Side-chain substitutions in a nanobody against an Anaeromyxobacter response regulator

The target is a response regulator receiver protein from Anaeromyxobacter.

Target sequence: MALTPVHVLPLTSTSRPRASREPCCVLVIEDDPDIREALAEALGYEGYDVLLAENGQEGLDVLREHSRPHVILLDLLMPVMSGWQFRQEQLADPALAGIPVVVVSASPPGDARPDRYLPKPFSIDDLLCAVAELSEPLRQRC

Starting nanobody sequence: QVQLVESGGGLVQPGRSLRLSCAASGYPISRFRVAWYRQAPGKQRELVASISNGGSADYADSVKGRFTISRDNGKNTVYLQMNSLKPEDTAVYYCNVLARSYWGQGTQVTVSS

Here is the predicted structure of the unmutated complex.
Amino acid sequence: MALTPVHVLPLTSTSRPRASREPCCVLVIEDDPDIREALAEALGYEGYDVLLAENGQEGLDVLREHSRPHVILLDLLMPVMSGWQFRQEQLADPALAGIPVVVVSASPPGDARPDRYLPKPFSIDDLLCAVAELSEPLRQRC
Amino acid sequence: QVQLVESGGGLVQPGRSLRLSCAASGYPISRFRVAWYRQAPGKQRELVASISNGGSADYADSVKGRFTISRDNGKNTVYLQMNSLKPEDTAVYYCNVLARSYWGQGTQVTVSS
Repeated sequence: MALTPVHVLPLTSTSRPRASREPCCVLVIEDDPDIREALAEALGYEGYDVLLAENGQEGLDVLREHSRPHVILLDLLMPVMSGWQFRQEQLADPALAGIPVVVVSASPPGDARPDRYLPKPFSIDDLLCAVAELSEPLRQRC
Repeated sequence: QVQLVESGGGLVQPGRSLRLSCAASGYPISRFRVAWYRQAPGKQRELVASISNGGSADYADSVKGRFTISRDNGKNTVYLQMNSLKPEDTAVYYCNVLARSYWGQGTQVTVSS
């Protein structure tokens, strides 16, 4: 049973826009089911719409089948297609290359060339700040 | 504890319609994306349709134009309206919240002449 959702509510948030009917969307690409679930719950409680993928190939499939996310959270070590392989494919596709990427990994990003890198272990507050900065760039920084 | 109960499945002839329901209890689902998946015998589970917390819907190519996902947050329920059913739609249909965290037990849909 996950015990983090309620206790991870943002303590520093002062306001949030309510004008949009379509919330910002985050695609989480993470092979560990417990981490993937925890990220989905934390982002959902913050009001984000969340798409999930278990590996890089599923991440590409989601991008081709669904409305484009505003930010991608990307783990690097995954079976089937690694995060480095996913990033290579994303950057080679002009329709996808502009989507910002936060790499969340124990491994240094190297050729993944993320817009942000969060080494594991990371705090939920740092994750939410990175997502907010990349999805809503005019928003005041944490 | 979140519980999801799918209902509305059955045996139907090709070309007919069914409406599936996914009723959630113990947890409000209004903040989360909800999806319908299906699994035919011997095949991997596949995404059929999803609906965001803001009401935007996405569909697999194989069901676009025939299936409609909708939500009623007041009843804590998500629906899948399935029109123009084909034998290829035969499967167990599952609803899911938080993309894999909470699954129902599934409801069987069989389309056959």

All structures and effects on binding are computed, not measured, and may be mistaken.

The first mutant carries Val34→Asn + Arg100→Tyr, in CDR1 and CDR3 of the nanobody (numbered sequentially). The starting design cannot be placed reliably on the target, so none of its residues has known contacts. The pair is expected to hurt binding and is dropped. The mutant's placement is also uncertain, leaving the loss unexplained.

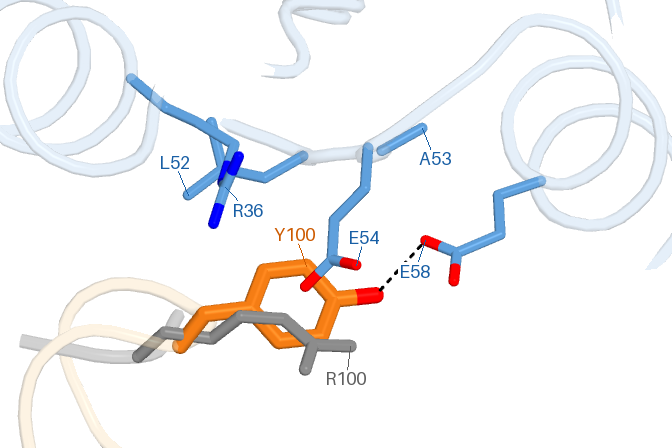
Arg100→Tyr, with the old side chain in gray, the new one in orange, and target residues including Arg36, Leu52 and Glu54 in blue. In every panel, a dashed line is a polar contact in that particular model; the text goes by what most predictions agree on, which may be fewer bonds.

Arg33→Tyr exchanges a positive charge in CDR1 for an aromatic ring. The result is a predicted loss against the starting design. No dependable contacts emerge, though the charge may matter on a target rich in acidic residues.

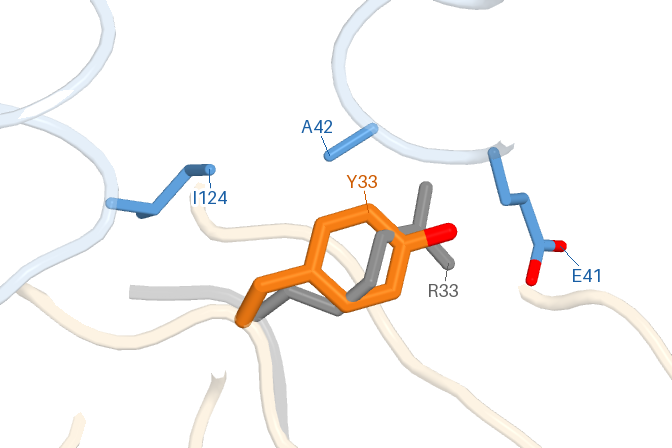
Arg33→Tyr with target Glu41, Ala42 and Ile124, the earlier binder overlaid on the new pose.

In CDR3, Ala99→Leu enlarges a small nonpolar side chain. This is predicted to be harmful, and the added bulk does not settle the nanobody on a site.

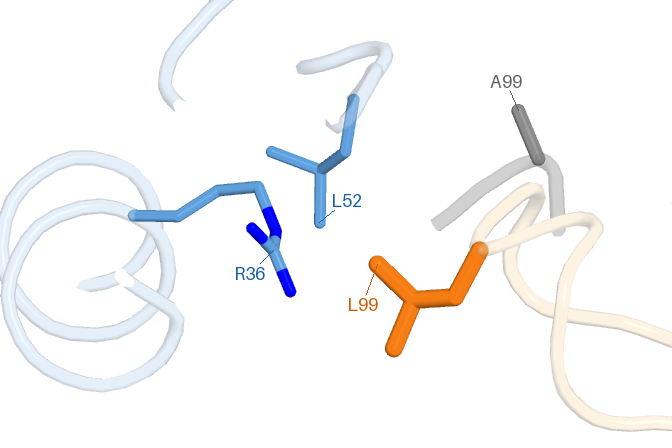
Ala99→Leu with target Arg36 and Leu52, the earlier binder overlaid on the new pose.

Ser52→Glu puts a carboxylate in place of a CDR2 hydroxyl. It is expected to hurt. Repulsion from acidic target residues is conceivable, but the modelled complex is too uncertain to show it.

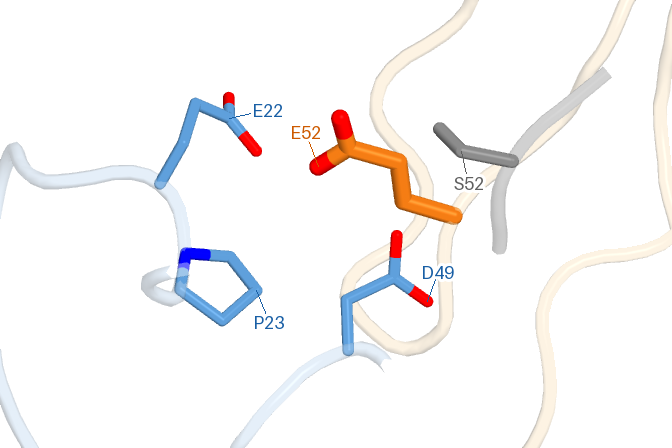
Ser52→Glu with target Glu22, Pro23 and Asp49.

Ser52→Leu makes the same position hydrophobic. A predicted loss follows, with no trustworthy contacts to account for it.

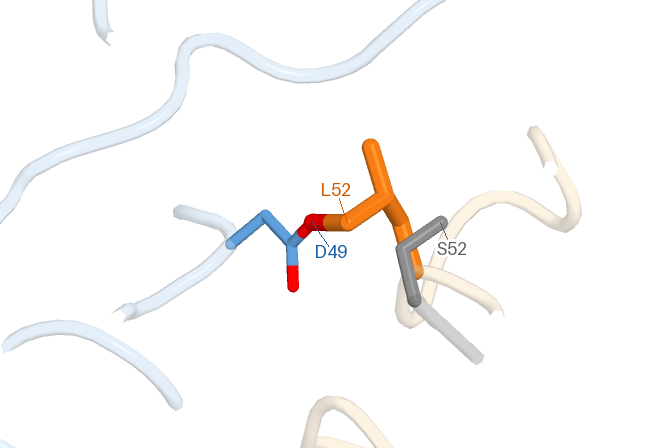
Ser52→Leu with target Asp49.

Gly54→Tyr + Arg100→Glu adds a ring to CDR2 and reverses a charge in CDR3. Relative to the starting design, the combination is predicted to be harmful. The binding mode stays unresolved, and either substitution could be responsible.

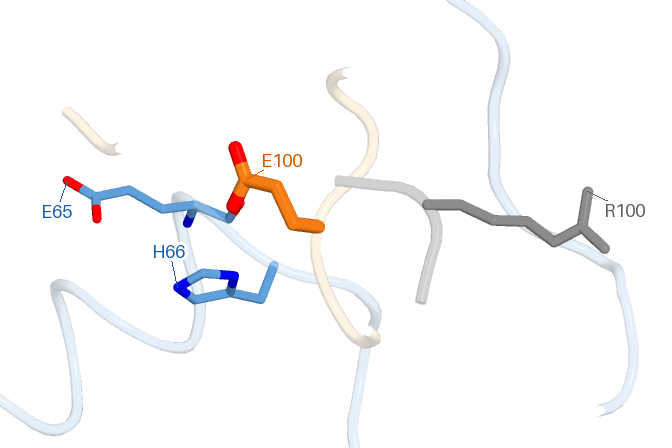
Arg100→Glu with target Glu65 and His66, the earlier binder overlaid on the new pose.

Arg33→Thr + Arg100→Tyr removes a positive charge from both CDR1 and CDR3. This is expected to hurt. Weaker attraction to the acidic target is a possible cause, although no reliable structure supports it.

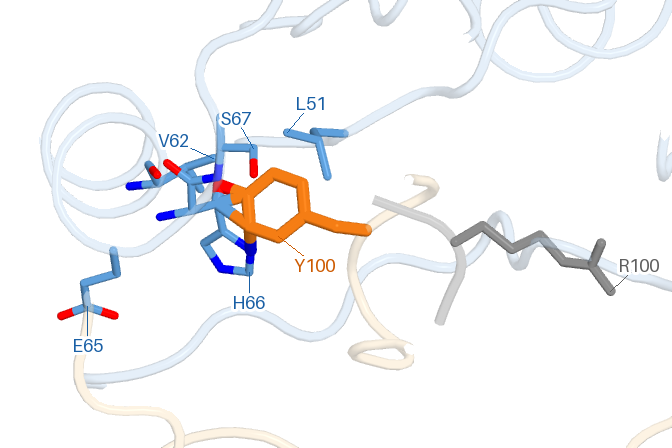
Arg100→Tyr with target Leu51, Glu65 and His66, the earlier binder overlaid on the new pose.

Ser101→Trp introduces a large indole into CDR3. It brings a predicted loss, so the starting design remains the best design so far. The complex is again too poorly defined to suggest why.

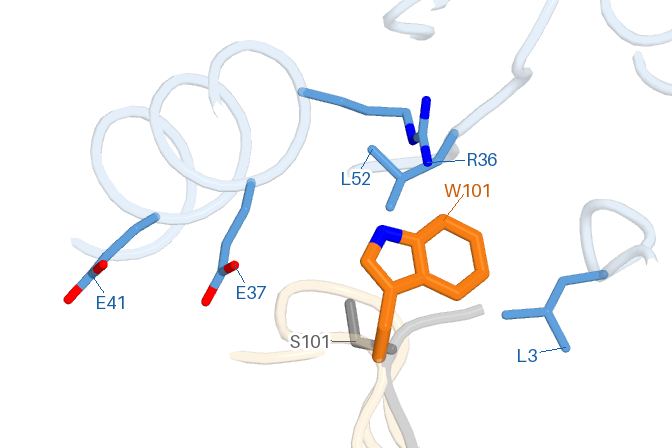
Ser101→Trp with target Arg36, Glu37, Glu41 and Leu52.

Ala99→His replaces the CDR3 methyl group with an imidazole. The substitution is predicted to be helpful and is carried forward. The nanobody now has a credible placement, in which its His99 only grazes target Leu52. So light a contact does not explain the gain, but since leucine fares poorly here, the ring's shape or polarity probably matters more than size alone.

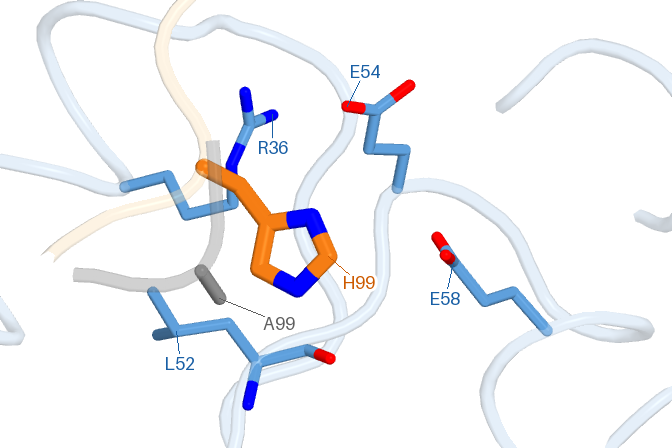
Ala99→His with target Arg36, Leu52 and Glu54, the earlier binder overlaid on the new pose.

On this background, Arg31→His + Phe32→Lys alters two neighbors in CDR1. Binder Arg31 lies against target Tyr45 and hydrogen-bonds to its backbone, while Phe32 rests on Glu41, Gly44 and Tyr45 of the same target helix. The predicted loss is large, and the pair is discarded. The mutant has no well-defined placement. Glycine leaves an open patch on a helix that a flat ring can cover, and a flexible, charged lysine probably covers it poorly, although the change at position 31 may contribute as well.

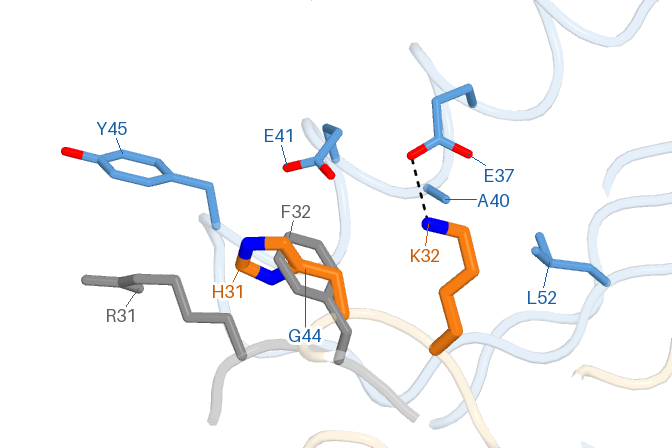
Arg31→His + Phe32→Lys with target residues including Glu41, Gly44 and Tyr45.

The next mutant is Asp58→His + Arg100→Asn. In CDR2, Asp58 sits against target His66 and forms a hydrogen bond with it, whereas binder Arg100 just brushes target Arg36. Together the substitutions are expected to hurt severely. The nanobody's position becomes uncertain. Loss of the bond to His66 is a plausible cause, but its effect cannot be separated from that of removing the arginine.

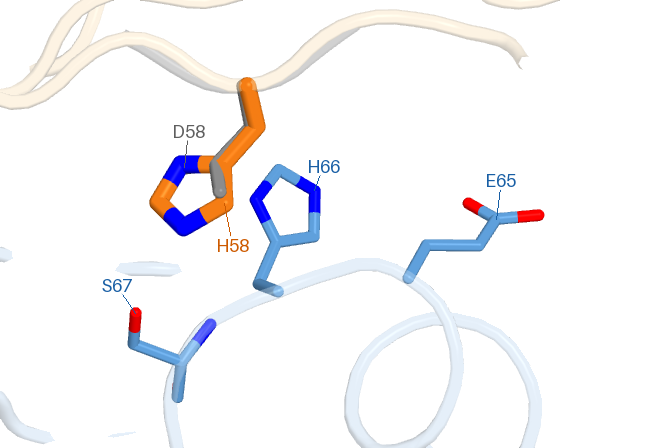
Asp58→His with target Glu65, His66 and Ser67, the mutant overlaid on the earlier pose.

Arg33→Thr + His99→Ala shortens a CDR1 side chain and restores the original alanine in CDR3. Binder Arg33 forms a salt bridge with target Asp49 and lies along target Leu51, and His99 has its glancing contact with target Leu52. The pair is predicted to be very harmful, and no new contacts can be assigned. Threonine has neither the charge nor the reach of arginine, but undoing the earlier gain at position 99 could also account for much of the loss.

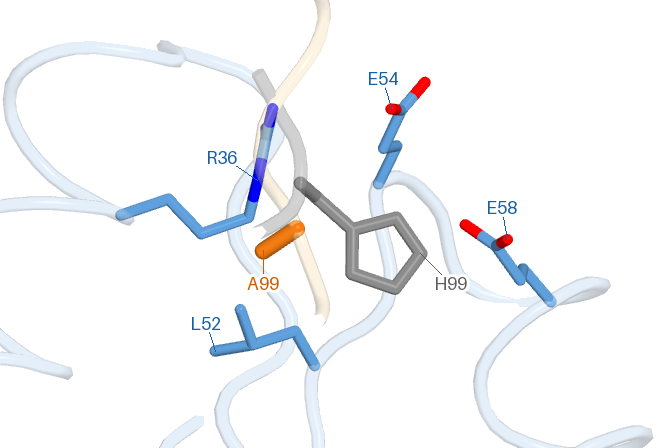
His99→Ala with target Arg36, Leu52 and Glu54, the mutant overlaid on the earlier pose.

Asp58→Gly removes only the CDR2 side chain that bonds to target His66. A large predicted loss results, and the defined placement disappears. This isolates position 58 as important, though glycine may act by loosening the backbone as well as by removing the bond.

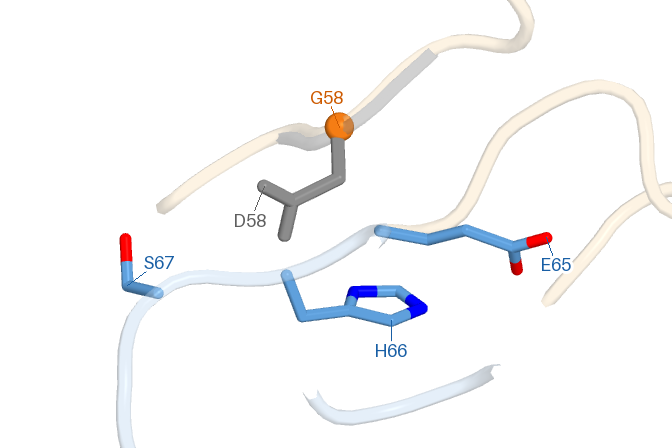
Asp58→Gly with target Glu65, His66 and Ser67, the mutant overlaid on the earlier pose.

Asp58→Leu replaces that same partner of target His66 with a nonpolar side chain of similar branching. It is expected to hurt greatly, leaving the Ala99→His mutant as the best design so far. Again no dependable complex forms. Leucine supplies bulk but no side-chain hydrogen bond, so the results with histidine, glycine and leucine together suggest a need for the short carboxylate itself.

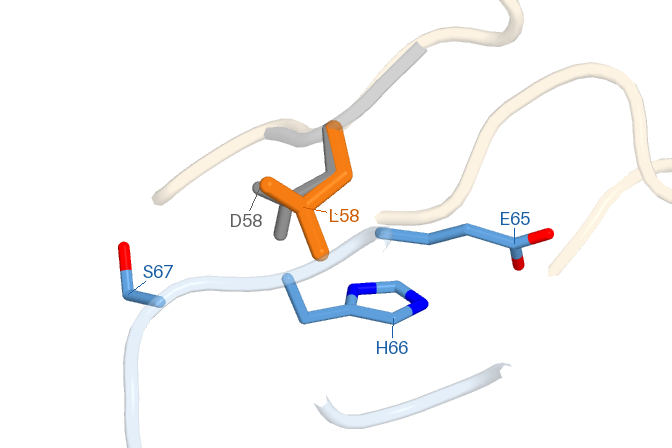
Asp58→Leu with target Glu65, His66 and Ser67, the mutant overlaid on the earlier pose.

Ser52→Asn + Leu98→Val changes two binder residues that face a target strand. Ser52 in CDR2 touches target Asp49, and Leu98 in CDR3 rests against target Leu52. The outcome is a large predicted gain, and both substitutions are kept. Binder Asn52 stays against Asp49 and now hydrogen-bonds to both it and target Glu22, while the shorter Val98 only skims target Val50 and Leu52. The nanobody also shifts, so that its His99 lies on target Glu37, Ala40 and Glu41 and hydrogen-bonds to Glu41. An amide can donate hydrogen bonds to carboxylates, which neither glutamate nor leucine can, and this fits their predicted losses at position 52 in the starting design. The smaller valine may instead, or in addition, let CDR3 approach the helix, so neither substitution can take sole credit.

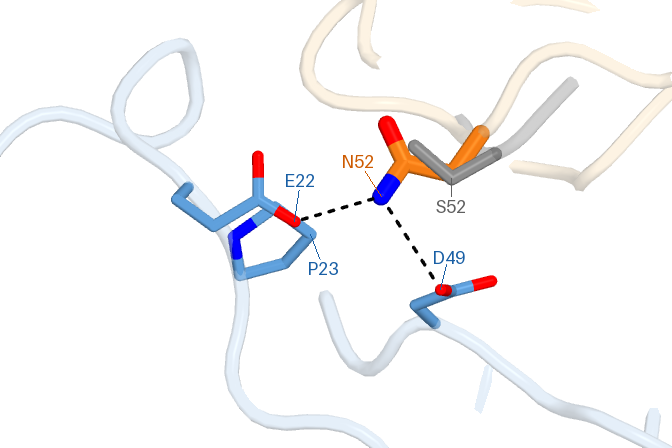
Ser52→Asn with target Glu22, Pro23 and Asp49.

Phe32→Tyr + His99→Ala acts on two binder rings that meet this helix. Phe32 covers target Glu41, Gly44 and Tyr45, and His99 contacts Glu37, Ala40 and Glu41. Compared with the best design so far, the mutant is predicted to suffer a large loss and is set aside. Tyr32 scarcely reaches target Glu41, and Ala99 lies against target Val50. As the nanobody moves, its Leu47 meets target Glu65 and His66 and its Ser50 bonds to His66. In exchange, binder Tyr27 loses its hydrogen bond to Glu41, Pro28 its contact with Tyr45, and Asn53 its bond to the backbone of target Tyr48. The hold on the helix appears to give way, whether through the added hydroxyl, the missing imidazole or both.

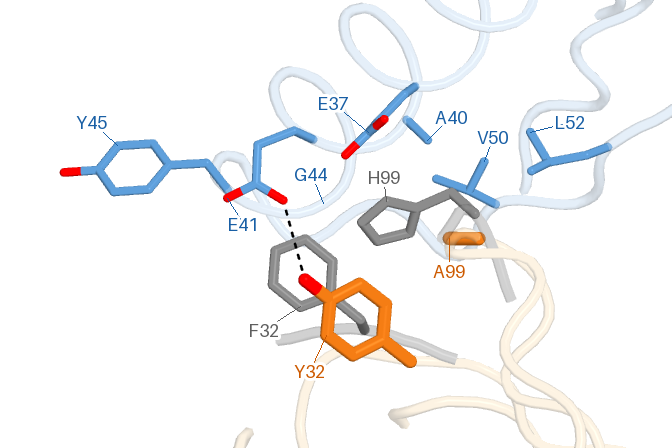
Phe32→Tyr + His99→Ala with target residues including Glu37, Glu41, Tyr45 and Val50.

Pro28→Thr + Tyr102→Phe replaces the CDR1 proline that touches target Tyr45 and removes a hydroxyl from a CDR3 residue with no persistent target contact. The pair is expected to help and is retained. Neither new residue touches the target consistently, but binder Arg31 gains a contact with target Gly44, and binder Arg100 one with target Glu37. The benefit is therefore probably indirect, perhaps a small adjustment of the loops, and cannot be assigned to either substitution.

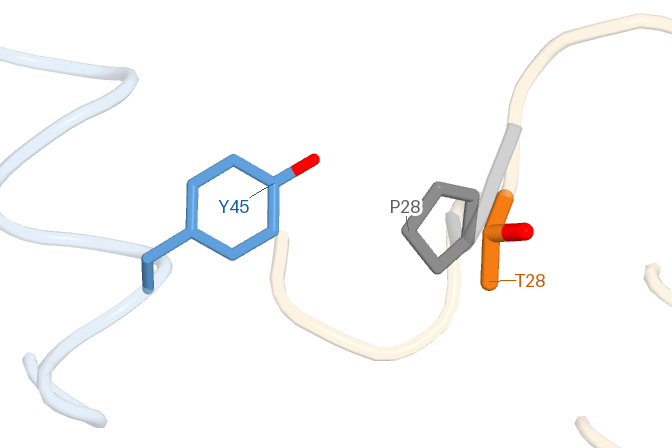
Pro28→Thr with target Tyr45.

The best design overall carries Pro28→Thr + Ser52→Asn + Leu98→Val + Ala99→His + Tyr102→Phe. It represents a large predicted gain over the start and has a confidently modelled interface.

Final nanobody sequence: QVQLVESGGGLVQPGRSLRLSCAASGYTISRFRVAWYRQAPGKQRELVASINNGGSADYADSVKGRFTISRDNGKNTVYLQMNSLKPEDTAVYYCNVVHRSFWGQGTQVTVSS

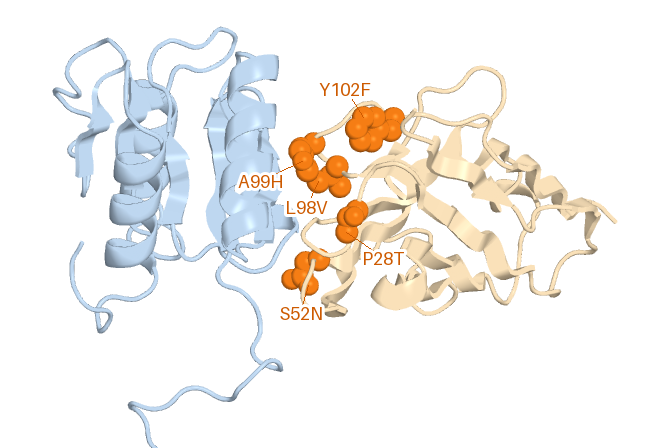
The final complex, with the target in pale blue, the nanobody in pale orange, and side chains that differ from the start as orange spheres.

The predictions favor a binder that offers hydrogen-bond donors and positive charges to this largely acidic surface, and rings to its exposed helix. On that helix, binder Phe32 covers target Glu41, Gly44 and Tyr45, with Arg31 alongside bonding to the Tyr45 backbone. Binder Tyr27 and His99 both hydrogen-bond to target Glu41, and binder Arg100 forms salt bridges with Glu37 and Glu41. Histidine at position 99 is the only substitution predicted to help when made alone.

Along the neighboring strand and loops, the favored design pairs its Arg33 with target Asp49 and Leu51, and places a neutral amide, Asn52, between target Glu22 and Asp49. Binder Ser56 also bonds to Glu22, and Asn53 to the backbone of target Gly47 and Tyr48, although neither position is varied. At binder position 58, the predictions strongly favor keeping aspartate opposite target His66.

They disfavor glycine or leucine at binder position 58, glutamate or leucine at 52, leucine at 99, tyrosine at 33 and tryptophan at 101, though all but the position 58 results come from the poorly placed starting design. Every mutant that replaces Arg31, Phe32 or Arg100 is also a predicted loss, always with another substitution present. Extra hydrophobic bulk alone is not expected to help where it is tried, and the models instead favor keeping the helix covered and matching the target's polar groups with complementary side chains.